The target is a Cupin 2 conserved barrel domain-containing protein from Stephania.

Target sequence: MSWPVPGVICRLAKNVEFKPMESMPGGSLKILRENPATGIIKLSAKAVEPSNHHTFGHEIVIMSGRIMLWNLSTKQEFELERGVFLFTPAGNVHRVKDLEDSEVFVRREGEKDIFMDEDLETAKRETSKVSSA

Starting minibinder: MSKKERQKKVAERLLEKNKDDKQLKFIYKGALKSIEKDNEDNLYSWIRAAFYDDDDPDVEELWAIYEEQ

Computed backbone of the complex, before any changes:
């Protein structure tokens, strides 16, 4: 740390590479900050994920594109487009479908997704089949 | 036939019609699994997702059965 203000991070996002996400097949992530993990997710049009929840709070802002999110407990539907902020508390079960190629800012207080439809390996295999088409 | 059996038949028909469409196949497999496990919440979101990619009237039928009491 070279400054008297610890924890300040300044980074040009375009210089950080996207890497495939193991926890969300068909997506890729660039990490801008660790602890908590903060970055940008890139998602492919038409992709749909198994339903899932997190063990932690999860915040997103839509930077571009269009995403549908369903809250499975309340049956609410959210069409998320550029500029929309969404917070899902720990334990909130949802499903996401990408209507367009999308980029999403994400802040996660942990890294664990729990898939409700199927195990993670099955979800990775099936999502890879549809999201790359 | 029971509600579950009717749902299953419609979802199976949708899956067969779309066996060569990777995305719709994934959706209808998810719906079938949800029906078999009596997971109405997962089934809900699979059917809603299908409406964005498939205009087949059978999707409307699957939804109508889902909404029955």
């Amino acid at each position: 740390m070279s400054w008297p203000v610890p924890g300040v991070i300044c980074r040009l996002a375009k210089n950080v590479e996207f890497k495939p996400m193991e926890s969300m097949p068909g997506g890729s992530l660039k990490i801008l900050r660790e602890n908590p993990a903060t970055g940008i997710i890139k998602l492919s049009a038409k992709a749909v994920e198994p339903s899932n929840h997190h063990t932690f709070g999860h915040e997103i802002v839509i930077m571009s594109g269009r995403i549908m999110l369903w809250n499975l407990s309340t049956k609410q539907e959210f069409e998320l487009e550029r500029g929309v902020f969404l917070f899902t508390p720990a334990g909130n079960v949802h499903r996401v479908k990408d209507l367009e190629d999308s980029e999403v800012f994400v802040r996660r207080e942990g890294e664990k997704d729990i898939f409700m439809d199927e195990d993670l390996e099955t979800a990775k295999r099936e999502t890879s089949k549809v999201s790359s088409a | 036939m029971s509600k579950k059996e009717r749902q299953k038949k419609v979802a199976e028909r949708l899956l067969e019609k779309n066996k060569d469409d990777k995305q719709l196949k994934f959706i209808y497999k998810g719906a079938l699994k949800s029906i078999e496990k009596d997971n109405e919440d997962n089934l809900y979101s699979w059917i809603r997702a299908a409406f964005y990619d498939d205009d087949d009237p059978d999707v409307e039928e699957l939804w109508a059965i889902y909404e029955e009491q």

Nothing here is measured in a lab: structures and outcomes alike are computed predictions.

The first candidate is R48N+D53E+Y66F. Binder Arg48 rests on target Trp70 and pairs with target Glu77, binder Asp53 pairs with target Lys97, and binder Tyr66 grazes target Lys75. Relative to the start, predicted binding deteriorates sharply. No reliable pose emerges, so disruption of the salt bridges is only a possible cause.

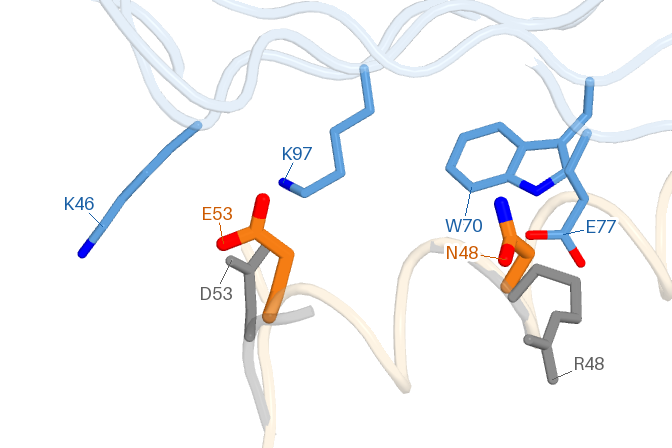
R48N+D53E overlaid on the earlier pose, with old side chains gray, new ones orange, and target Trp70, Glu77 and Lys97 blue. Throughout, dashed lines are the polar contacts of just the one model drawn; the text follows the consensus of the predictions, so the two can differ.

F26Y+Y44W changes binder Phe26, which touches target Val48, and binder Tyr44, which meets target Trp70 and hydrogen-bonds to the target's Lys75 backbone. With both applied, binding is predicted to strengthen, making this the best design so far. The tryptophan gives up that bond but spans target Trp70, Leu72, Lys75 and Gln76, while the tyrosine adds target Glu126. Binder Lys29 and Lys33 gain salt bridges to target Glu126 and Asp119. Broader packing and charge pairing may both contribute.

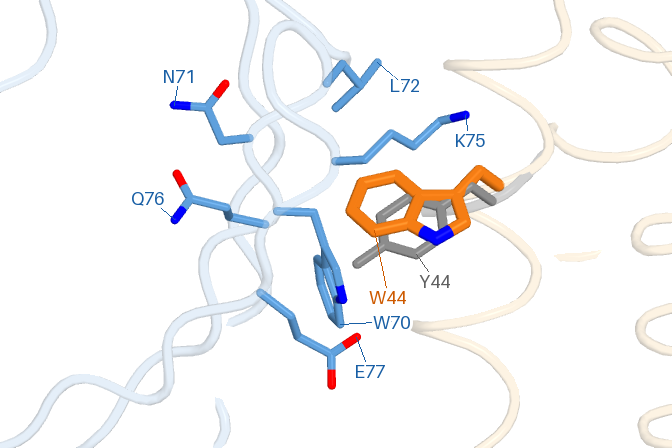
Y44W beside target Trp70, Leu72, Lys75 and Gln76.

Q23E+R48L alters binder Gln23, hydrogen-bonded to the backbone of target Lys46, and binder Arg48, the partner of target Glu77. Against the best design so far, the prediction is about equivalent, and neither mutation is kept. Both polar links disappear, but the glutamate still touches target Lys46 and the leucine covers target Trp70 and Glu77. Packing may compensate for the missing salt bridge.

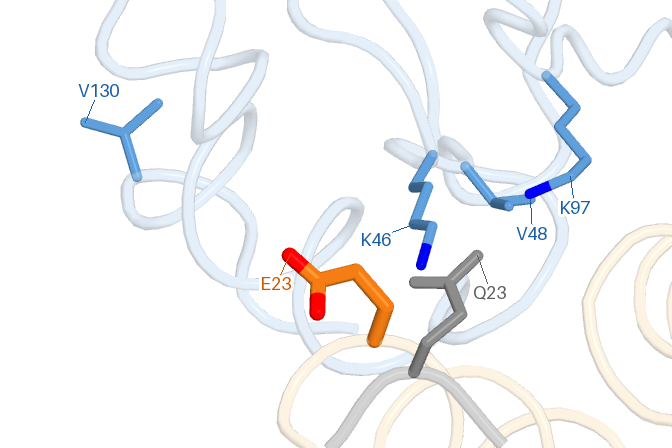
Q23E near target Lys46 and Val130.

In D41G+S45K+Y52F, all on the third helix, binder Asp41 pairs with target Lys75, binder Ser45 hydrogen-bonds to target Arg95, and binder Tyr52 covers target Met68, Trp70, Lys97 and Leu99. After these mutations, the binder shows a large predicted loss in affinity. It cannot be placed with confidence. A lysine crowding and repelling target Arg95 is one plausible cause, the removed aspartate another.

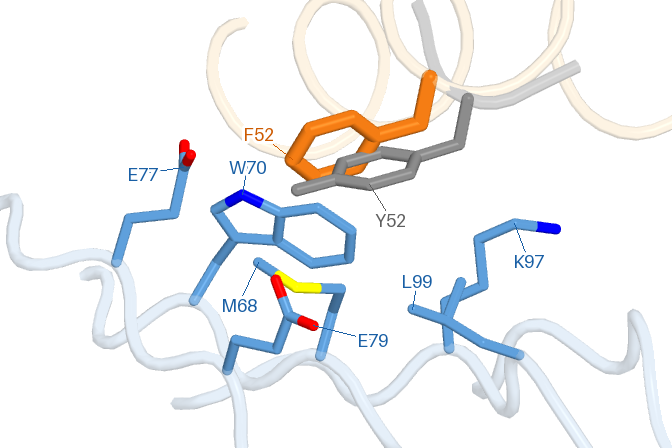
Y52F overlaid on the earlier pose, near target Met68, Trp70, Lys97 and Leu99.

Y26K+A49M replaces binder Tyr26, lying against target Val48 and Glu126, and binder Ala49, against target Trp70. Should the binder carry both, its expected affinity holds roughly steady, and they are not retained. The methionine extends to target Val48, Arg95 and Lys97, but binder positions 26 and 29 both lose target Glu126. Gains and losses may cancel.

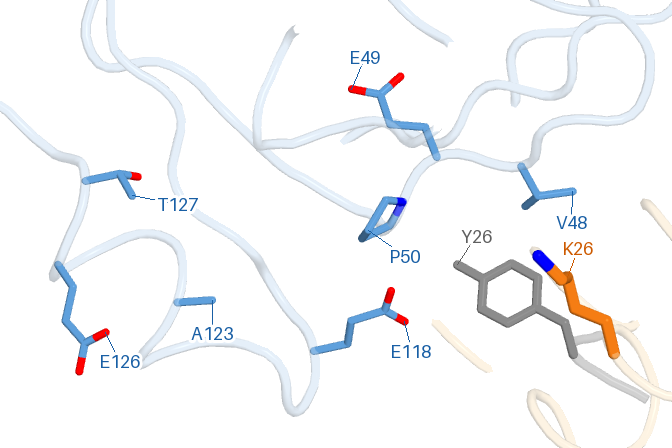
Y26K near target Val48 and Glu126.

K33L+S45E+Y52A removes binder Lys33, paired with target Asp119, binder Ser45, bonded to target Arg95, and binder Tyr52, on the patch around target Met68. Predicted binding deteriorates greatly relative to the best design so far. No dependable pose results. Alanine probably leaves the patch uncovered, and glutamate may be too large despite complementing the arginine's charge.

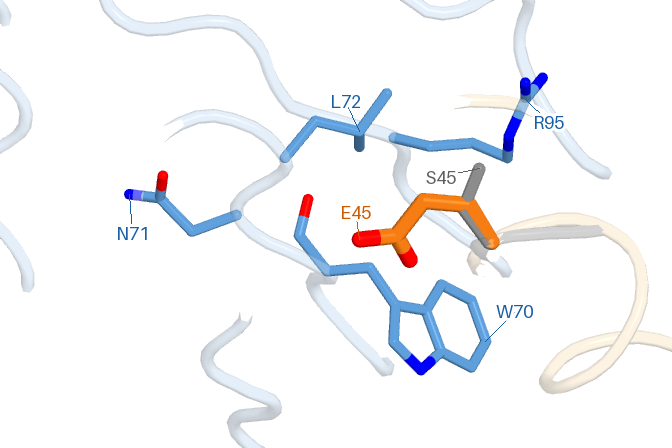
S45E overlaid on the earlier pose, near target Trp70, Leu72 and Arg95.

K22L+A49V+Y52I changes binder Lys22, which touches target Lys129, Val130 and Ala133, and binder Ala49 and Tyr52, both on target Trp70. When these are applied, modelled binding strengthens, and all three carry forward. The valine bridges target Val48 and Trp70, the isoleucine retains target Met68, Trp70 and Lys97, and the leucine makes no lasting contact. Compact, branched hydrophobic side chains may suit the surface around target Trp70.

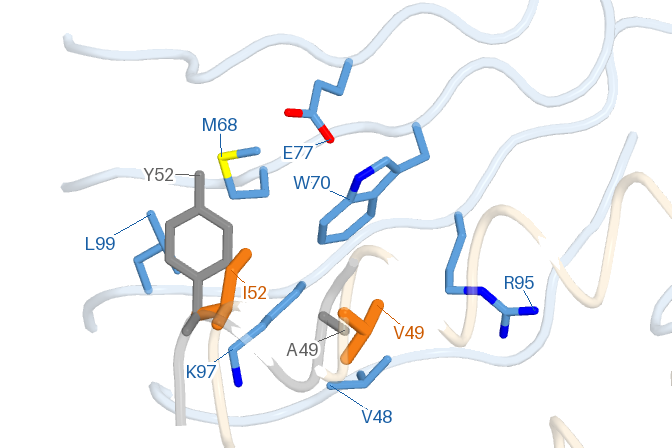
A49V+Y52I against target Val48, Met68, Trp70 and Lys97.

W44Y+V49F exchanges binder Trp44 and Val49, which share target Trp70. Against the best design so far, the prediction is far worse, with no trustworthy pose. Because the starting design accommodates tyrosine at 44, suspicion falls on the rigid phenylalanine, which may not fit where flexible methionine does.

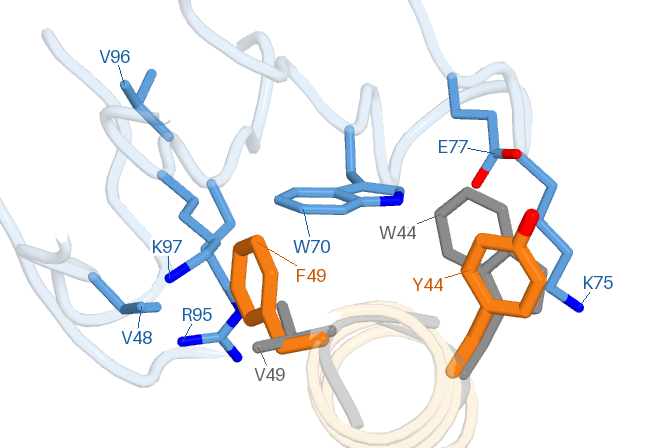
W44Y+V49F overlaid on the earlier pose, near target Val48, Trp70 and Lys75.

Y26M+S45F replaces two hydrogen-bonding groups: binder Tyr26 reaches the backbone of target Val48, and binder Ser45 reaches target Arg95. After the change, the binder shows a steep loss in computed affinity. Both new side chains touch target Val48, but neither keeps its hydrogen bond, and binder Gln23 and Asn42 lose theirs to target Lys46 and Ser51. Nonpolar bulk seems a poor substitute for these bonds.

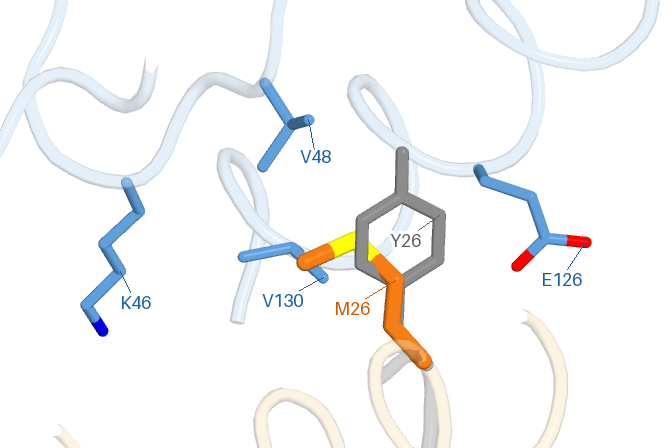
Y26M near target Val48, Glu126 and Val130, with the old binder overlaid on the new pose.

In Q7M+L22P+Q23H, binder Gln7 and Leu22 have no persistent target contact, while binder Gln23 bonds to the backbone of target Lys46. Should the binder carry all three, its predicted affinity rises, and this becomes the best design so far. The proline meets target Lys129, the histidine meets target Lys46 and Val130, and the methionine finds no steady partner. Added packing against the target's helix may explain the gain.

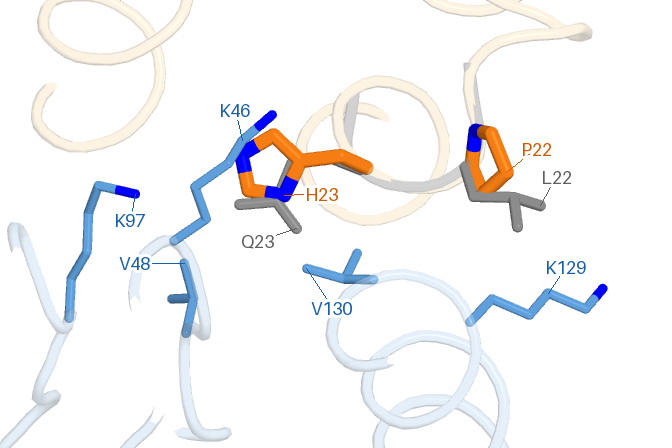
L22P+Q23H near target Lys46, Lys129 and Val130, with the old binder overlaid on the new pose.

Y26M+N42M+V49D alters binder Tyr26 and Val49, both on target Val48, and binder Asn42, hydrogen-bonded to target Ser51 and the target's Asp117 backbone. Relative to the best design so far, expected binding deteriorates severely. The aspartate gains salt bridges to target Arg95 and Lys97, but the methionines lose their predecessors' hydrogen bonds. The new bridges probably cannot repay that loss plus the cost of stripping water from a charge beside target Trp70.

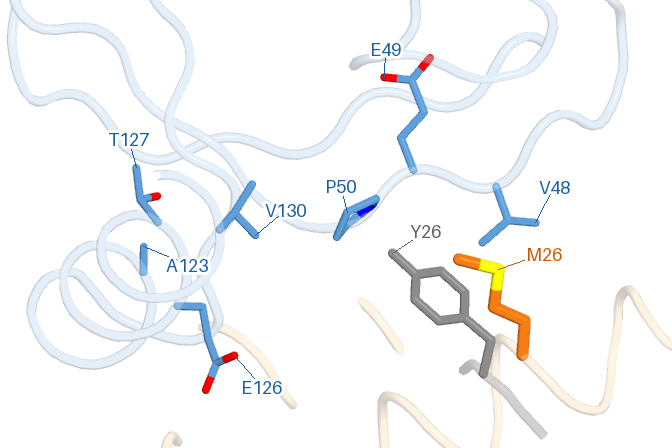
Y26M near target Val48, Ala123 and Glu126.

E40G+N42Y+S45G changes binder Glu40, Asn42 and Ser45, polar partners of target Lys75, Ser51 and Arg95 respectively. With these applied, binding is predicted to weaken greatly. The tyrosine finds target Leu72, Val93, Asp117 and Glu118, but the glycines contribute almost no contact. Lost side-chain bonds are a likely cause, and glycine may also loosen the helix.

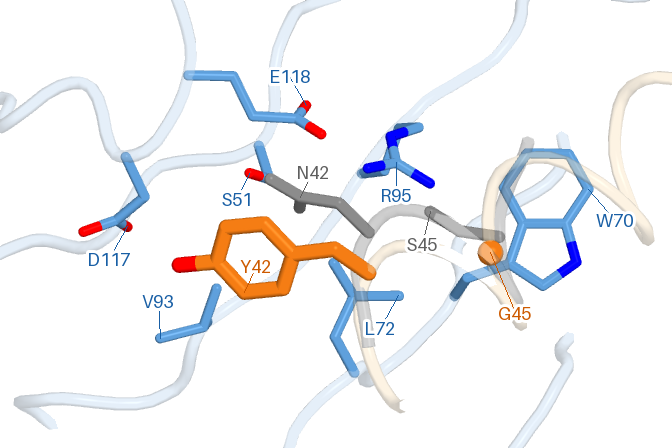
N42Y+S45G among target Ser51, Leu72, Arg95 and Asp117.

P22K+H23Q+V49A restores starting residues where the binder touches target Lys129, Val130 and Val48 respectively. Against the best design so far, the prediction is worse. Each position loses that contact, and binder Tyr26 loses its bond to the target backbone, suggesting that these modest interactions matter together.

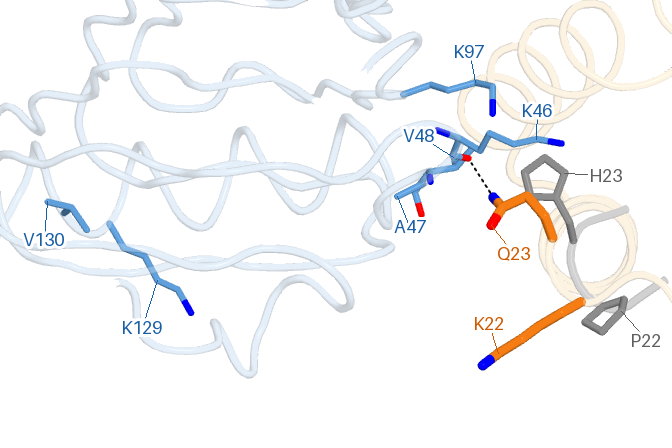
P22K+H23Q near target Lys46, Lys129 and Val130.

E40K+I52V+Y66R changes binder Glu40, paired with target Lys75, binder Tyr66, which brushes that lysine, and binder Ile52, on the patch around target Met68. After these mutations, the binder shows a large drop in modelled affinity. The pose shifts, the salt bridge disappears, and the valine misses target Met68 and Leu99. Charge repulsion and shorter reach could both be responsible.

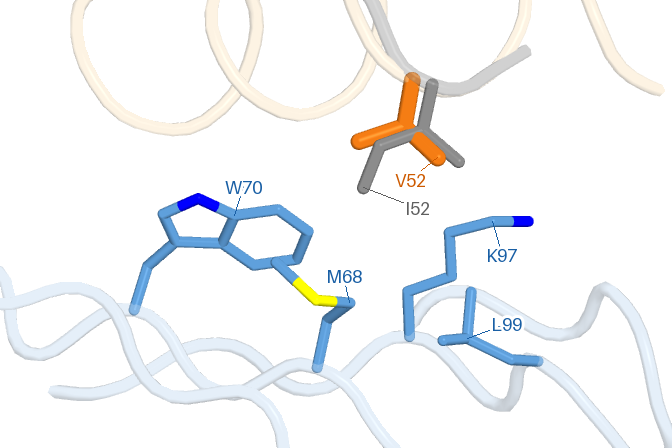
I52V against target Met68, Trp70, Lys97 and Leu99.

H23N+Y26M+N42M replaces binder His23, against target Lys46 and Val130, and binder Tyr26 and Asn42, hydrogen-bonded to target Val48 and Ser51 respectively. Should the binder carry these, its expected affinity falls steeply. The asparagine only skims target Lys46, and the methionines pack without hydrogen bonding, which again suggests that the polar groups matter.

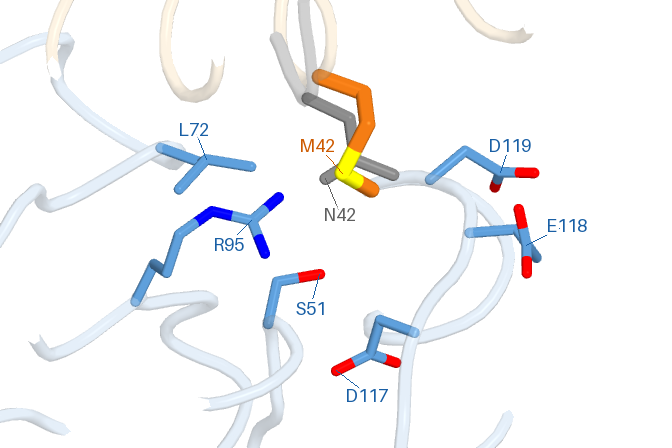
N42M near target Ser51, Leu72 and Glu118.

H23F+K33E+R48L changes binder His23, on target Lys46 and Val130, binder Lys33, now just grazing target Asp119, and binder Arg48, paired with target Glu77. Predicted binding deteriorates sharply relative to the best design so far, and no reliable pose shows why. Since R48L is tolerated alongside Q23E, the phenylalanine or an acid near target Asp119 is more suspect.

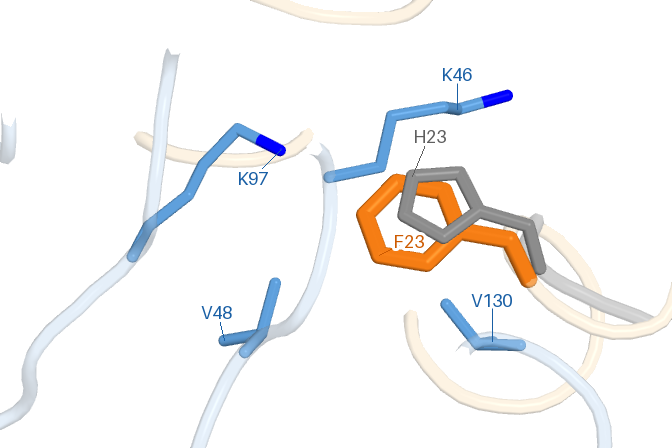
H23F overlaid on the earlier pose, near target Lys46 and Val130.

The best design overall carries Q7M+K22P+Q23H+F26Y+Y44W+A49V+Y52I and is predicted to bind far better than the start.

Final sequence: MSKKERMKKVAERLLEKNKDDPHLKYIYKGALKSIEKDNEDNLWSWIRVAFIDDDDPDVEELWAIYEEQ

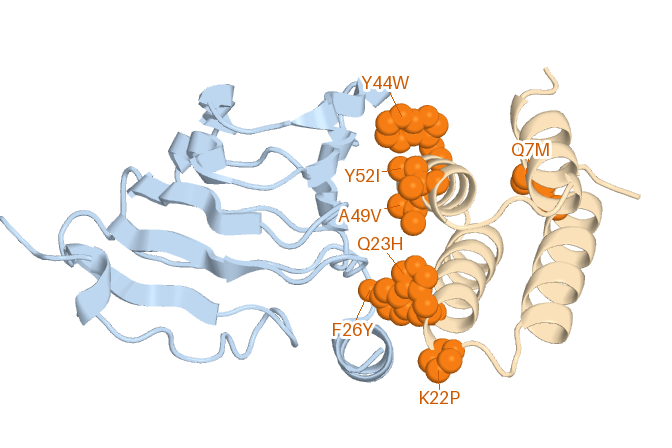
The final complex, with the target pale blue, the binder pale orange, and side chains that differ from the start as orange spheres.

The predictions favor a binder helix that covers target Trp70 and its neighbors with tryptophan at 44, valine at 49 and isoleucine at 52. Beside that patch, they favor small hydrogen-bonding residues: binder Asn42 for target Ser51 and Asp117, and binder Ser45 for target Arg95. Complementary charges surround it, with binder Glu40 and Asp41 facing target Lys75, binder Asp53 facing target Lys97, and the possibly replaceable binder Arg48 facing target Glu77. On the binder's second helix, Pro22, His23, Tyr26 and Lys29 together engage the target's Lys46 and Val48 loop and its helix from Ala123 to Val130.

The predictions disfavor replacing binder Asn42 or Ser45, putting methionine at 26 or phenylalanine or aspartate at 49, shrinking 52 below isoleucine, and removing the acids facing target Lys75. Every candidate combines mutations, so each single-position preference remains an inference.